# Side chains at the interface of a minibinder and a PAS domain protein

The target is a PAS domain-containing protein from Alphaproteobacteria.

Target sequence: MTDGPGASDGSQIQSVELDLTDATYPELARVLAYWHRQRGDRFAPRRADIDPADLVESLARITLSDVFRDAAGEPDFRYRLCGTAICTTHWRDPTHQRPRDMLPPAYGALLHAHYTEAVERRQPMLHLLLLSTRERERSYARLLLPLSEDGTTVTMLMTVDSKQQDDPALRDYFYAVTQGRPDSGDS

Starting minibinder: SDDDLNDADVDNEGLTDAEKKEDQELLETLITLKRFEKDAKPPGSDEFIPILKDLIKRLKKAKGEQIKAIGKEFEAVFEQMKEVRRKAKEAQ

Modelled complex:
């Protein structure tokens, strides 16, 4: 739940879950169809069933994360590999970091919630992410795809972002909202 | 001082916004593909990784028609990668 009174620049990060049949993002629909082909009768494919050469159209917008359990037994995630378009948008390569640690903190929290739900549902999920300020709204879609090495648990998550991830306005957004305060030396 | 000497790269000035975006997408795709090849090491990866590295290096310096030529080279490498993977799967 967002807290509107604290957003002095009017910035807001929201998401809406979309039906997997949503036709707005045909490149994502093609990856979803591929994922279904590779899993066959299993609930999810293994990592080895995913060939990056089959995904070249969207490859730069793909991430792969390992799933693990934290000390409290809750799911958590760590980037194993990030496509370079995502690195460009976020001004960093988040490989080996956690999705929950992506900035700004509200964005990281949103990612963690989406990833957790995909693990719990054991199913693909599709979201529209809405990133707005007073002057501009940006959006892109993200497909979350479970992978299972043992056939029973979600062991990895693959994400695929729609082409809107490549919009330079998103790169500008993430630069602007991650700027530190003037006294960052003590932060 | 001669304009002929300074006009060596007119094709760069002719790139549309769409062509610049396509070039950036190609570079990002090549780098990400190389990362996946190193992670998964599918059949033939030891031979393809150096080829991808060369394409990336050349693309970073490429201008004008060189960018399109590198794109065509990648298409050929990509088809070869798919064929190697297809044959490896059939041999199992």
């Amino acid at each position: 739940m967002t807290d509107g009174p604290g957003a002095s620049d009017g910035s807001q990060i929201q998401s809406v879950e979309l039906d997997l049949t949503d036709a707005t993002y045909p490149e994502l629909a093609r990856v979803l169809a591929y994922w279904h082909r590779q899993r066959g009768d299993r609930f999810a494919p293994r990592r080895a069933d995913i060939d990056p050469a089959d995904l070249v159209e969207s490859l730069a917008r793909i991430t792969l994360s390992d799933v693990f359990r934290d000390a409290a037994g809750e799911p958590d995630f760590r980037y194993r590999l990030c496509g370079t378009a995502i690195c460009t948008t976020h001004w960093r390569d988040p490989t080996h970091q956690r999705p929950r640690d992506m900035l700004p903190p509200a964005y990281g929290a949103l990612l963690h919630a989406h990833y957790t739900e995909a693990v719990e549902r054991r199913q693909p999920m599709l979201h529209l992410l809405l990133l707005s300020t007073r002057e501009r709204e940006r959006s892109y879609a993200r497909l979350l795809l479970p992978l299972s090495e043992d056939g029973t648990t979600v062991t990895m998550l693959m994400t695929v972002d729609s082409k809107q991830q490549d919009d330079p306005a998103l790169r500008d957004y993430f630069y602007a909202v991650t700027q530190g305060r003037p006294d960052s030396g003590d932060s | 001082s001669d304009d002929d000497l300074n006009d060596a790269d007119v094709d760069n000035e002719g790139l549309t916004d769409a062509e610049k975006k396509e070039d950036q997408e190609l570079l990002e795709t090549l780098i990400t593909l190389k990362r996946f090849e190193k992670d998964a090491k599918p059949p033939g990866s030891d031979e393809f990784i150096p080829i991808l590295k060369d394409l990336i290096k050349r693309l970073k310096k490429a201008k004008g028609e060189q960018i399109k030529a590198i794109g065509k080279e990648f298409e050929a490498v990509f088809e070869q990668m798919k064929e190697v993977r297809r044959k490896a799967k059939e041999a199992q």

All structures and binding outcomes here are computed predictions, untested by experiment.

## The middle of binder helix 2

How does the F36W variant bind the target compared with the starting design?

Prediction: It binds more tightly. On binder helix 2, Phe36 rests against the target's Pro52, Leu59, Ile62 and Leu81. Tryptophan gives up Ile62 in this model but adds Ile50 and Leu64, so its larger ring probably fills this hydrophobic patch more fully. The gain comes despite a lost backbone hydrogen bond between binder Glu28 and target Thr84. This design becomes the current lead.

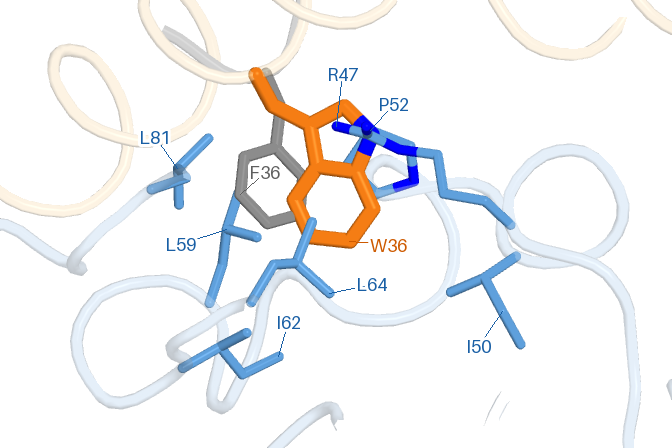
F36W, with the old side chain in gray, the new one in orange and target residues, including Ile50, Pro52, Leu64 and Leu81, in blue. These views use one predicted model apiece and draw its polar contacts as dashes; a bond that most other predictions lack is treated as absent in the text.

How does T29I/D39E affect the binder compared with the current lead?

Prediction: It probably underperforms the lead. Binder Asp39 forms salt bridges with the target's Arg47 and Arg80, whereas the longer glutamate pairs only with Arg80. Isoleucine at binder position 29 touches target Val56 in place of Leu59, and binder Trp36 loses target Leu64. The missing salt bridge is a plausible cause, but either mutation could be responsible. Neither is kept.

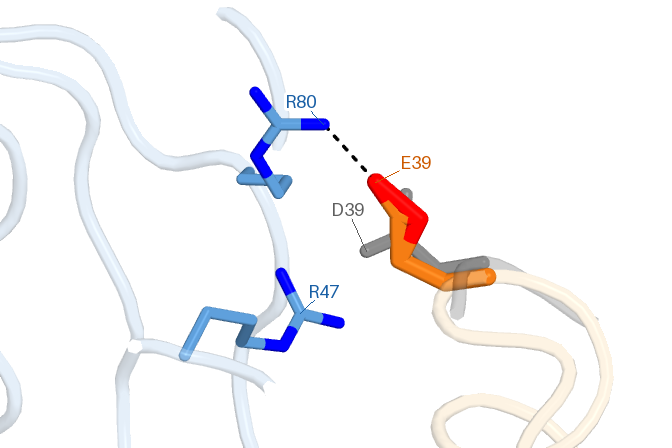
D39E beside the target's Arg47 and Arg80.

Does binding survive D39P intact?

Prediction: No, it weakens greatly. Proline has no charge to offer the target's Arg47 and Arg80, and it makes no lasting contact with the target. It also lacks a backbone amide hydrogen, so it may disturb the helix as well as removing both salt bridges. The lead keeps Asp39.

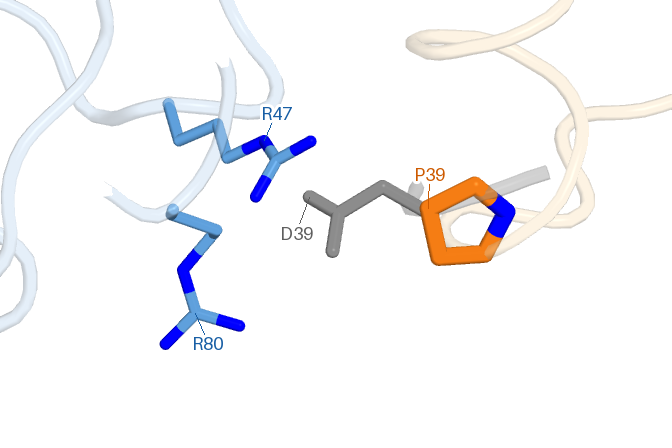
D39P with the target's Arg47 and Arg80.

## Around target Thr84

Does E28Q reduce binding to the target?

Prediction: No, binding holds. On binder helix 2, neutral glutamine removes a negative charge near target Asp166 and still lies against target Thr84 and Ala85. It loses the hydrogen bond to target Thr88 and gains a backbone one to Thr84. These changes may cancel, or each may matter little. The lead keeps Glu28.

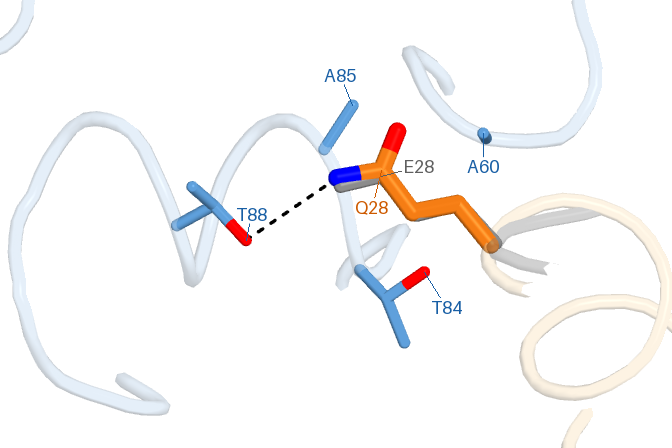
E28Q near the target's Thr84, Ala85 and Thr88.

Might the T32R/F74I variant be expected to bind more poorly?

Prediction: Yes, far poorer binding is expected. In the lead, binder Thr32 nestles among the target's Leu59, Ala60 and Gly83 and hydrogen-bonds to both the backbone and side chain of Thr84. Phe74, on binder helix 4, only grazes target Val56. The variant cannot be placed reliably on the target, so its contacts are unknown. Arginine may be too long for the threonine's niche, although F74I could contribute. Both are dropped.

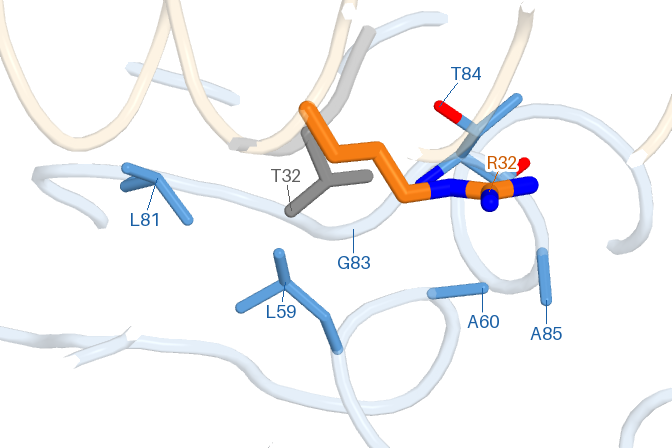
T32R with the target's Leu59, Ala60, Gly83 and Thr84.

What is L33A/R35K likely to do to binding?

Prediction: Likely enhance it. Like the arginine before it, binder Lys35 forms a salt bridge with target Asp93 and a hydrogen bond to the backbone of target Cys82. It adds contact with target Leu81 and a hydrogen bond to target Thr84. Binder Leu33 leans on target Pro52 and Leu59, while alanine just brushes Leu59.

Elsewhere, binder Leu5 meets target Cys87 and Trp91, and binder Asp4 approaches the like-charged target Asp93. A smaller residue at 33 might let helix 2 settle better, but this design cannot separate the two mutations. Both join F36W in the current lead.

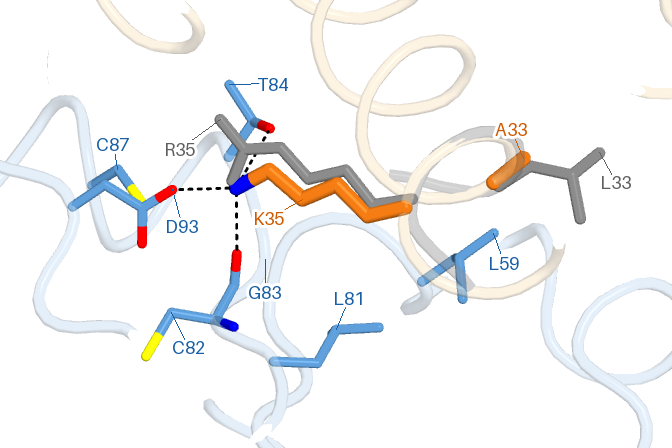
L33A/R35K with the target's Leu59, Leu81, Cys82, Thr84 and Asp93.

## Binder helices 1 and 4

How does the D2T/D4R variant bind compared with the current lead?

Prediction: It binds about as well. Position 2, on binder helix 1, makes no stable target contact with either side chain. Arginine at 4 removes the like-charge pairing with target Asp93 but finds no steady partner, and binder Leu5 loses target Cys87, Trp91 and Arg92. This end of the binder seems to contribute little, and the lead is unchanged.

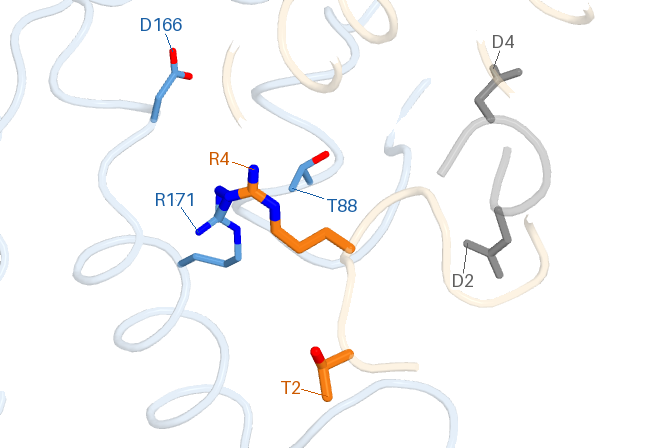
D2T/D4R, with the old binder laid onto the new pose and the target's Thr88, Asp166 and Arg171 drawn.

How does F78V affect the binder compared with the current lead?

Prediction: It probably outperforms the lead. On binder helix 4, Phe78 touches the target's Ala53, Val56 and Leu59, and the smaller valine keeps only the first two. Binder Asp4 moves away from target Asp93, but binder Glu37 nears another negative charge, target Asp51, and binder Leu5 leaves target Cys87 and Trp91. These contacts do not readily explain the gain. F78V is carried forward.

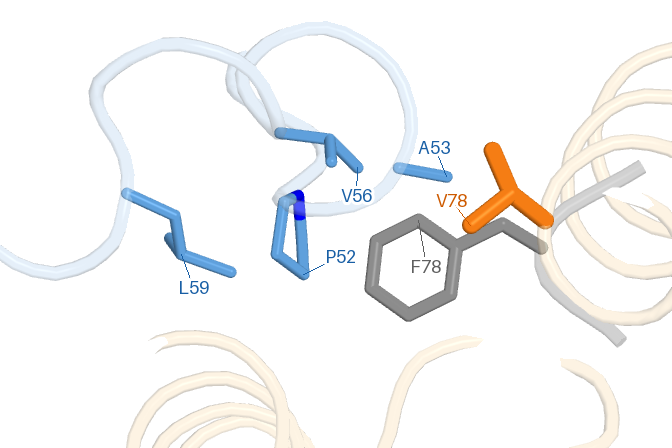
F78V beside the target's Pro52, Ala53, Val56 and Leu59.

## Helix 2 and the loop beyond it

Does binding survive T32W intact?

Prediction: No, it weakens sharply. Tryptophan spreads over the target's Leu59, Ile62, Leu81, Cys82 and Gly83 and hydrogen-bonds to the Leu59 backbone. However, both of threonine's hydrogen bonds to target Thr84 disappear, and binder Glu28 loses target Ala85 and Thr88. The wider contact apparently cannot replace the close fit of a small polar residue. The lead keeps Thr32.

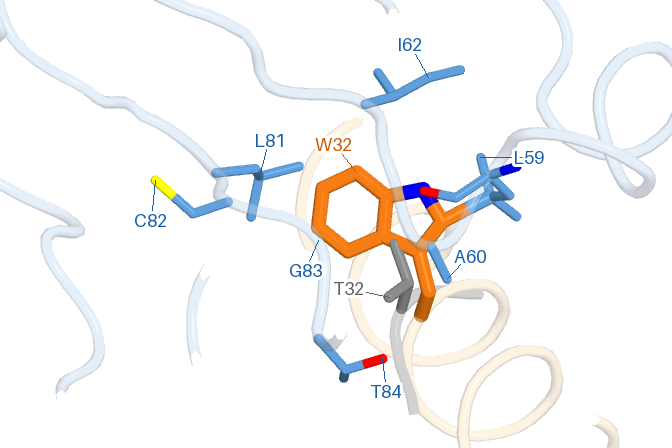
T32W among the target's Leu59, Ile62, Leu81, Gly83 and Thr84.

Does P42L reduce binding to the target?

Prediction: No, binding holds. Pro42, in the binder loop after helix 2, has no regular partner on the target. Leucine reaches target Pro52, while binder Asp39 stops packing against target Arg80 but retains its salt bridges. An extra hydrophobic contact here seems to bring no net benefit, and the mutation is set aside.

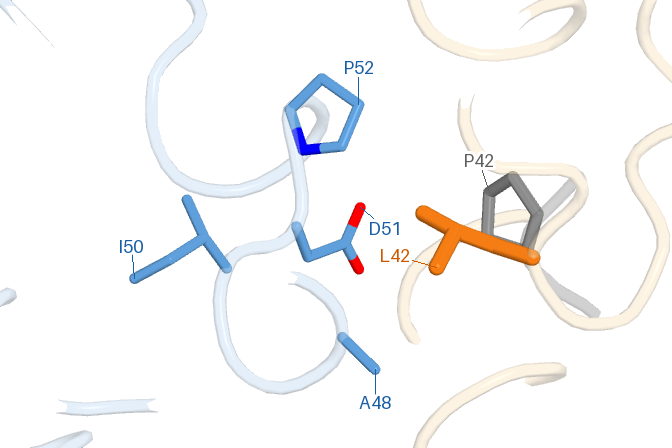
P42L near the target's Ala48, Ile50, Asp51 and Pro52.

Might the K35R variant be expected to bind more poorly?

Prediction: No, binding should be similar. Restoring arginine preserves the links to target Asp93 and Cys82 but gives up those to Leu81 and Thr84, and binder Ile31 also parts from Thr84. Either positive side chain appears adequate. This suggests that L33A supplies the gain seen with L33A/R35K, although the lead now also carries F78V. Lys35 stays.

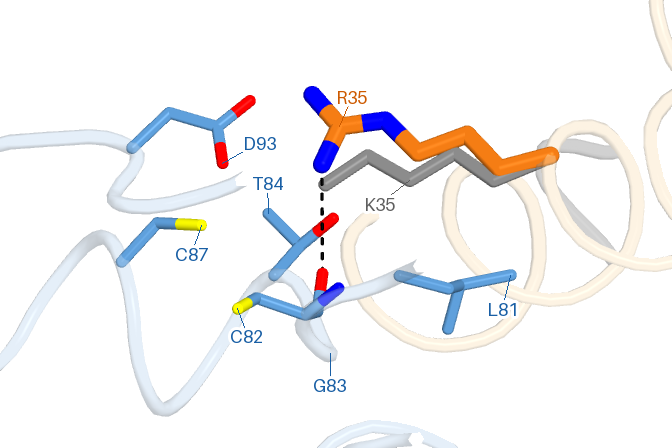
K35R with the target's Leu81, Cys82, Thr84 and Asp93.

What is I31R likely to do to binding?

Prediction: Likely very little. Binder Ile31 lies against target Thr84, and arginine does too, perhaps through the nonpolar stem of its side chain. Binder Lys35 loses its hydrogen bond to Thr84 at no evident cost, again suggesting that this bond is dispensable. The lead keeps Ile31.

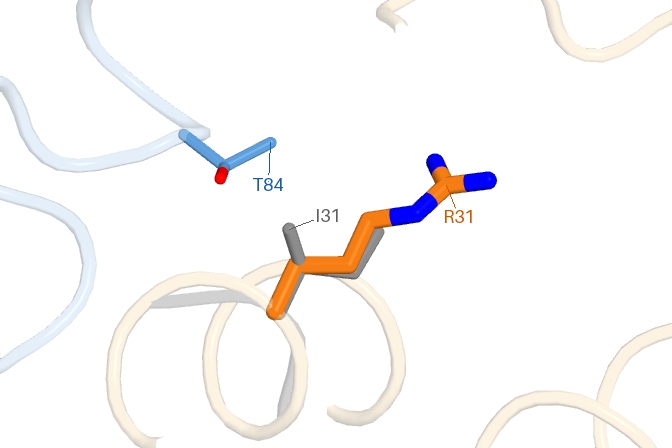
I31R beside the target's Thr84.

How does the L30I variant bind compared with the current lead?

Prediction: It binds much as the lead does. Although position 30 is on binder helix 2, neither leucine nor isoleucine there holds a contact with the target. Binder Glu37 is no longer close to the like-charged target Asp51, with no apparent benefit. The lead keeps Leu30.

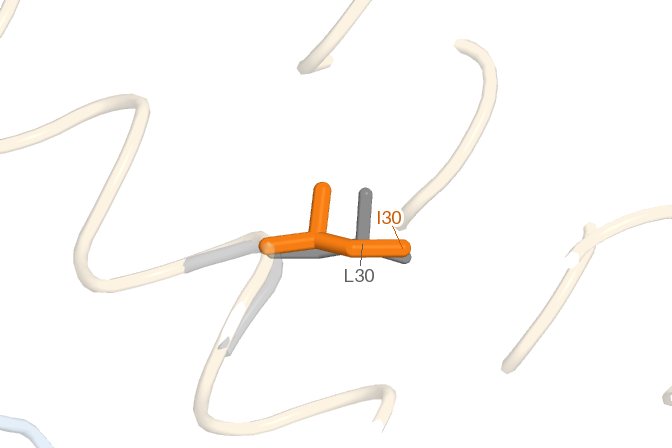
L30I, with no target residue close enough to be drawn.

## Near target Thr84 and Thr88

How does L5W affect the binder compared with the current lead?

Prediction: It probably matches the lead. Leu5, on binder helix 1, has no persistent target contact in this lead, and tryptophan only skims the target's Thr84 and Thr88. A large ring generally helps when it is buried, and such a glancing contact probably buries little. The mutation is not kept.

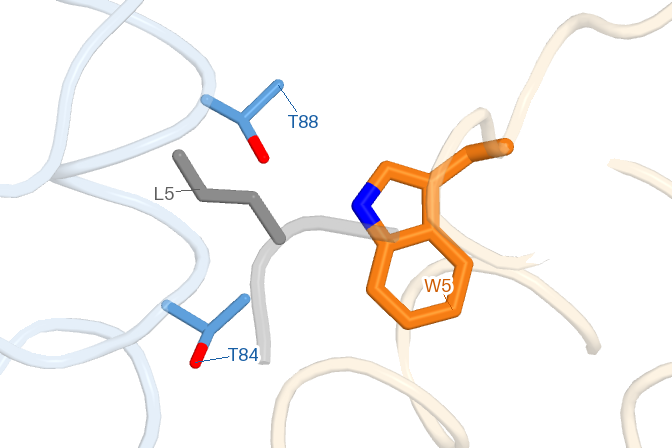
L5W near the target's Thr84 and Thr88, with the old binder laid onto the new pose.

Does binding survive I31R/K35R intact?

Prediction: Yes, intact, as with each mutation alone. Binder Arg31 still touches target Thr84. Binder Arg35 retains target Leu81, Cys82 and Asp93, rests against Thr84 and hydrogen-bonds to target Thr95 instead. Binder Thr32 loses one hydrogen bond to Thr84, while binder Glu28 gains a backbone one and binder Leu5 also reaches that residue. The network seems to rearrange without net gain, so the lead stands.

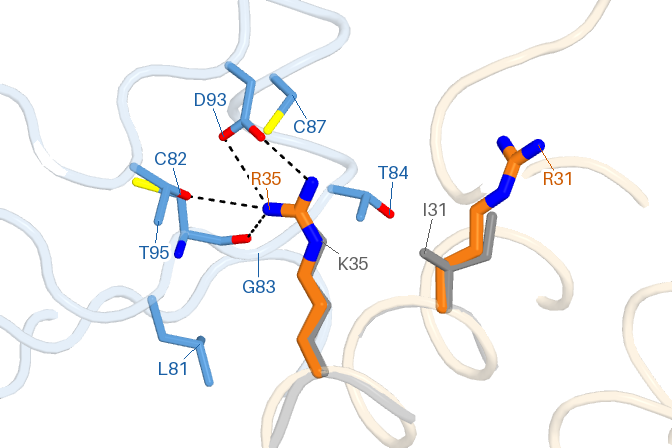
I31R/K35R with the target's Leu81, Cys82, Thr84, Asp93 and Thr95.

Does E28N reduce binding to the target?

Prediction: No, binding holds. The shorter, neutral asparagine keeps contact with target Thr84, loses target Ala85 and Thr88, and removes the like charge near target Asp166. Binder Lys35 loses its bond to Thr84, while binder Leu5 meets target Cys87 and binder Asp4 nears target Asp93. Together with E28Q, this suggests that position 28 needs neither its charge nor its Thr88 bond. Glu28 stays.

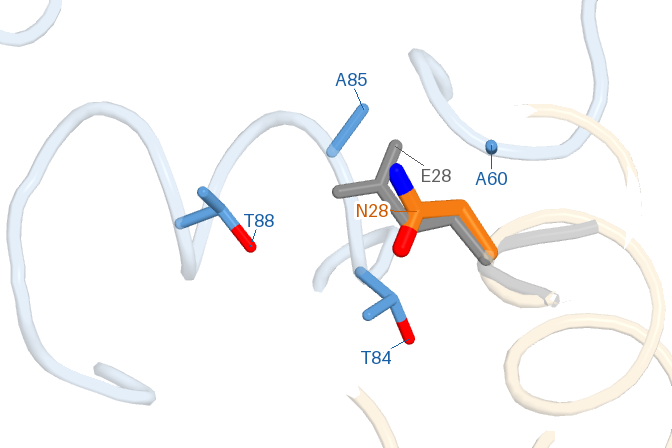
E28N near the target's Thr84, Ala85 and Thr88.

## The whole interface

The best design carries L33A/R35K/F36W/F78V and is predicted to bind far better than the start, with a confidently modelled interface.

Final sequence: SDDDLNDADVDNEGLTDAEKKEDQELLETLITAKKWEKDAKPPGSDEFIPILKDLIKRLKKAKGEQIKAIGKEFEAVVEQMKEVRRKAKEAQ

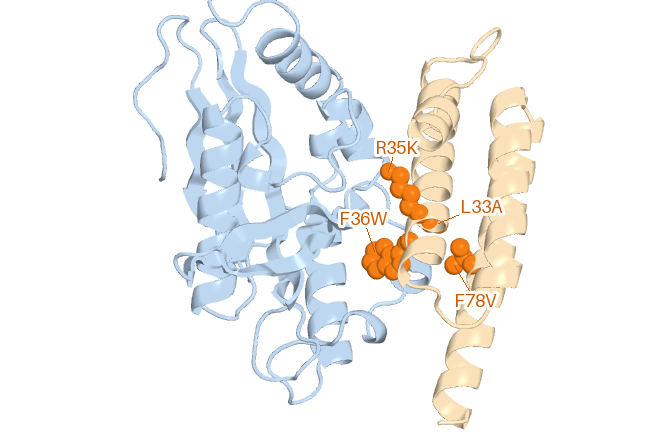
The final complex, with the target in pale blue, the binder in pale orange and the side chains that differ from the start as orange spheres.

The predictions favor an interface carried by binder helix 2. Position 36 does better with tryptophan than phenylalanine, covering the target's Ile50, Pro52, Leu59, Ile62, Leu64 and Leu81 in the final model. Position 32 suits a small threonine that hydrogen-bonds to target Thr84, and position 39 an aspartate that bridges target Arg47 and Arg80. Either lysine or arginine at 35 can pair with target Asp93.

Smaller side chains are favored beside this core: valine at binder position 78, against target Ala53 and Val56, and probably alanine at 33. Binder helix 4 also sets Phe74 against target Val56, Met81 and Lys82 against target Ala53, and Arg85 in a salt bridge with target Asp51. Binder positions 2, 4, 5, 28, 30, 31 and 42 tolerate the mutations tried without predicted gain. The predictions argue most strongly against a bulky residue at 32 and proline at 39, and also disfavor the T29I/D39E pair.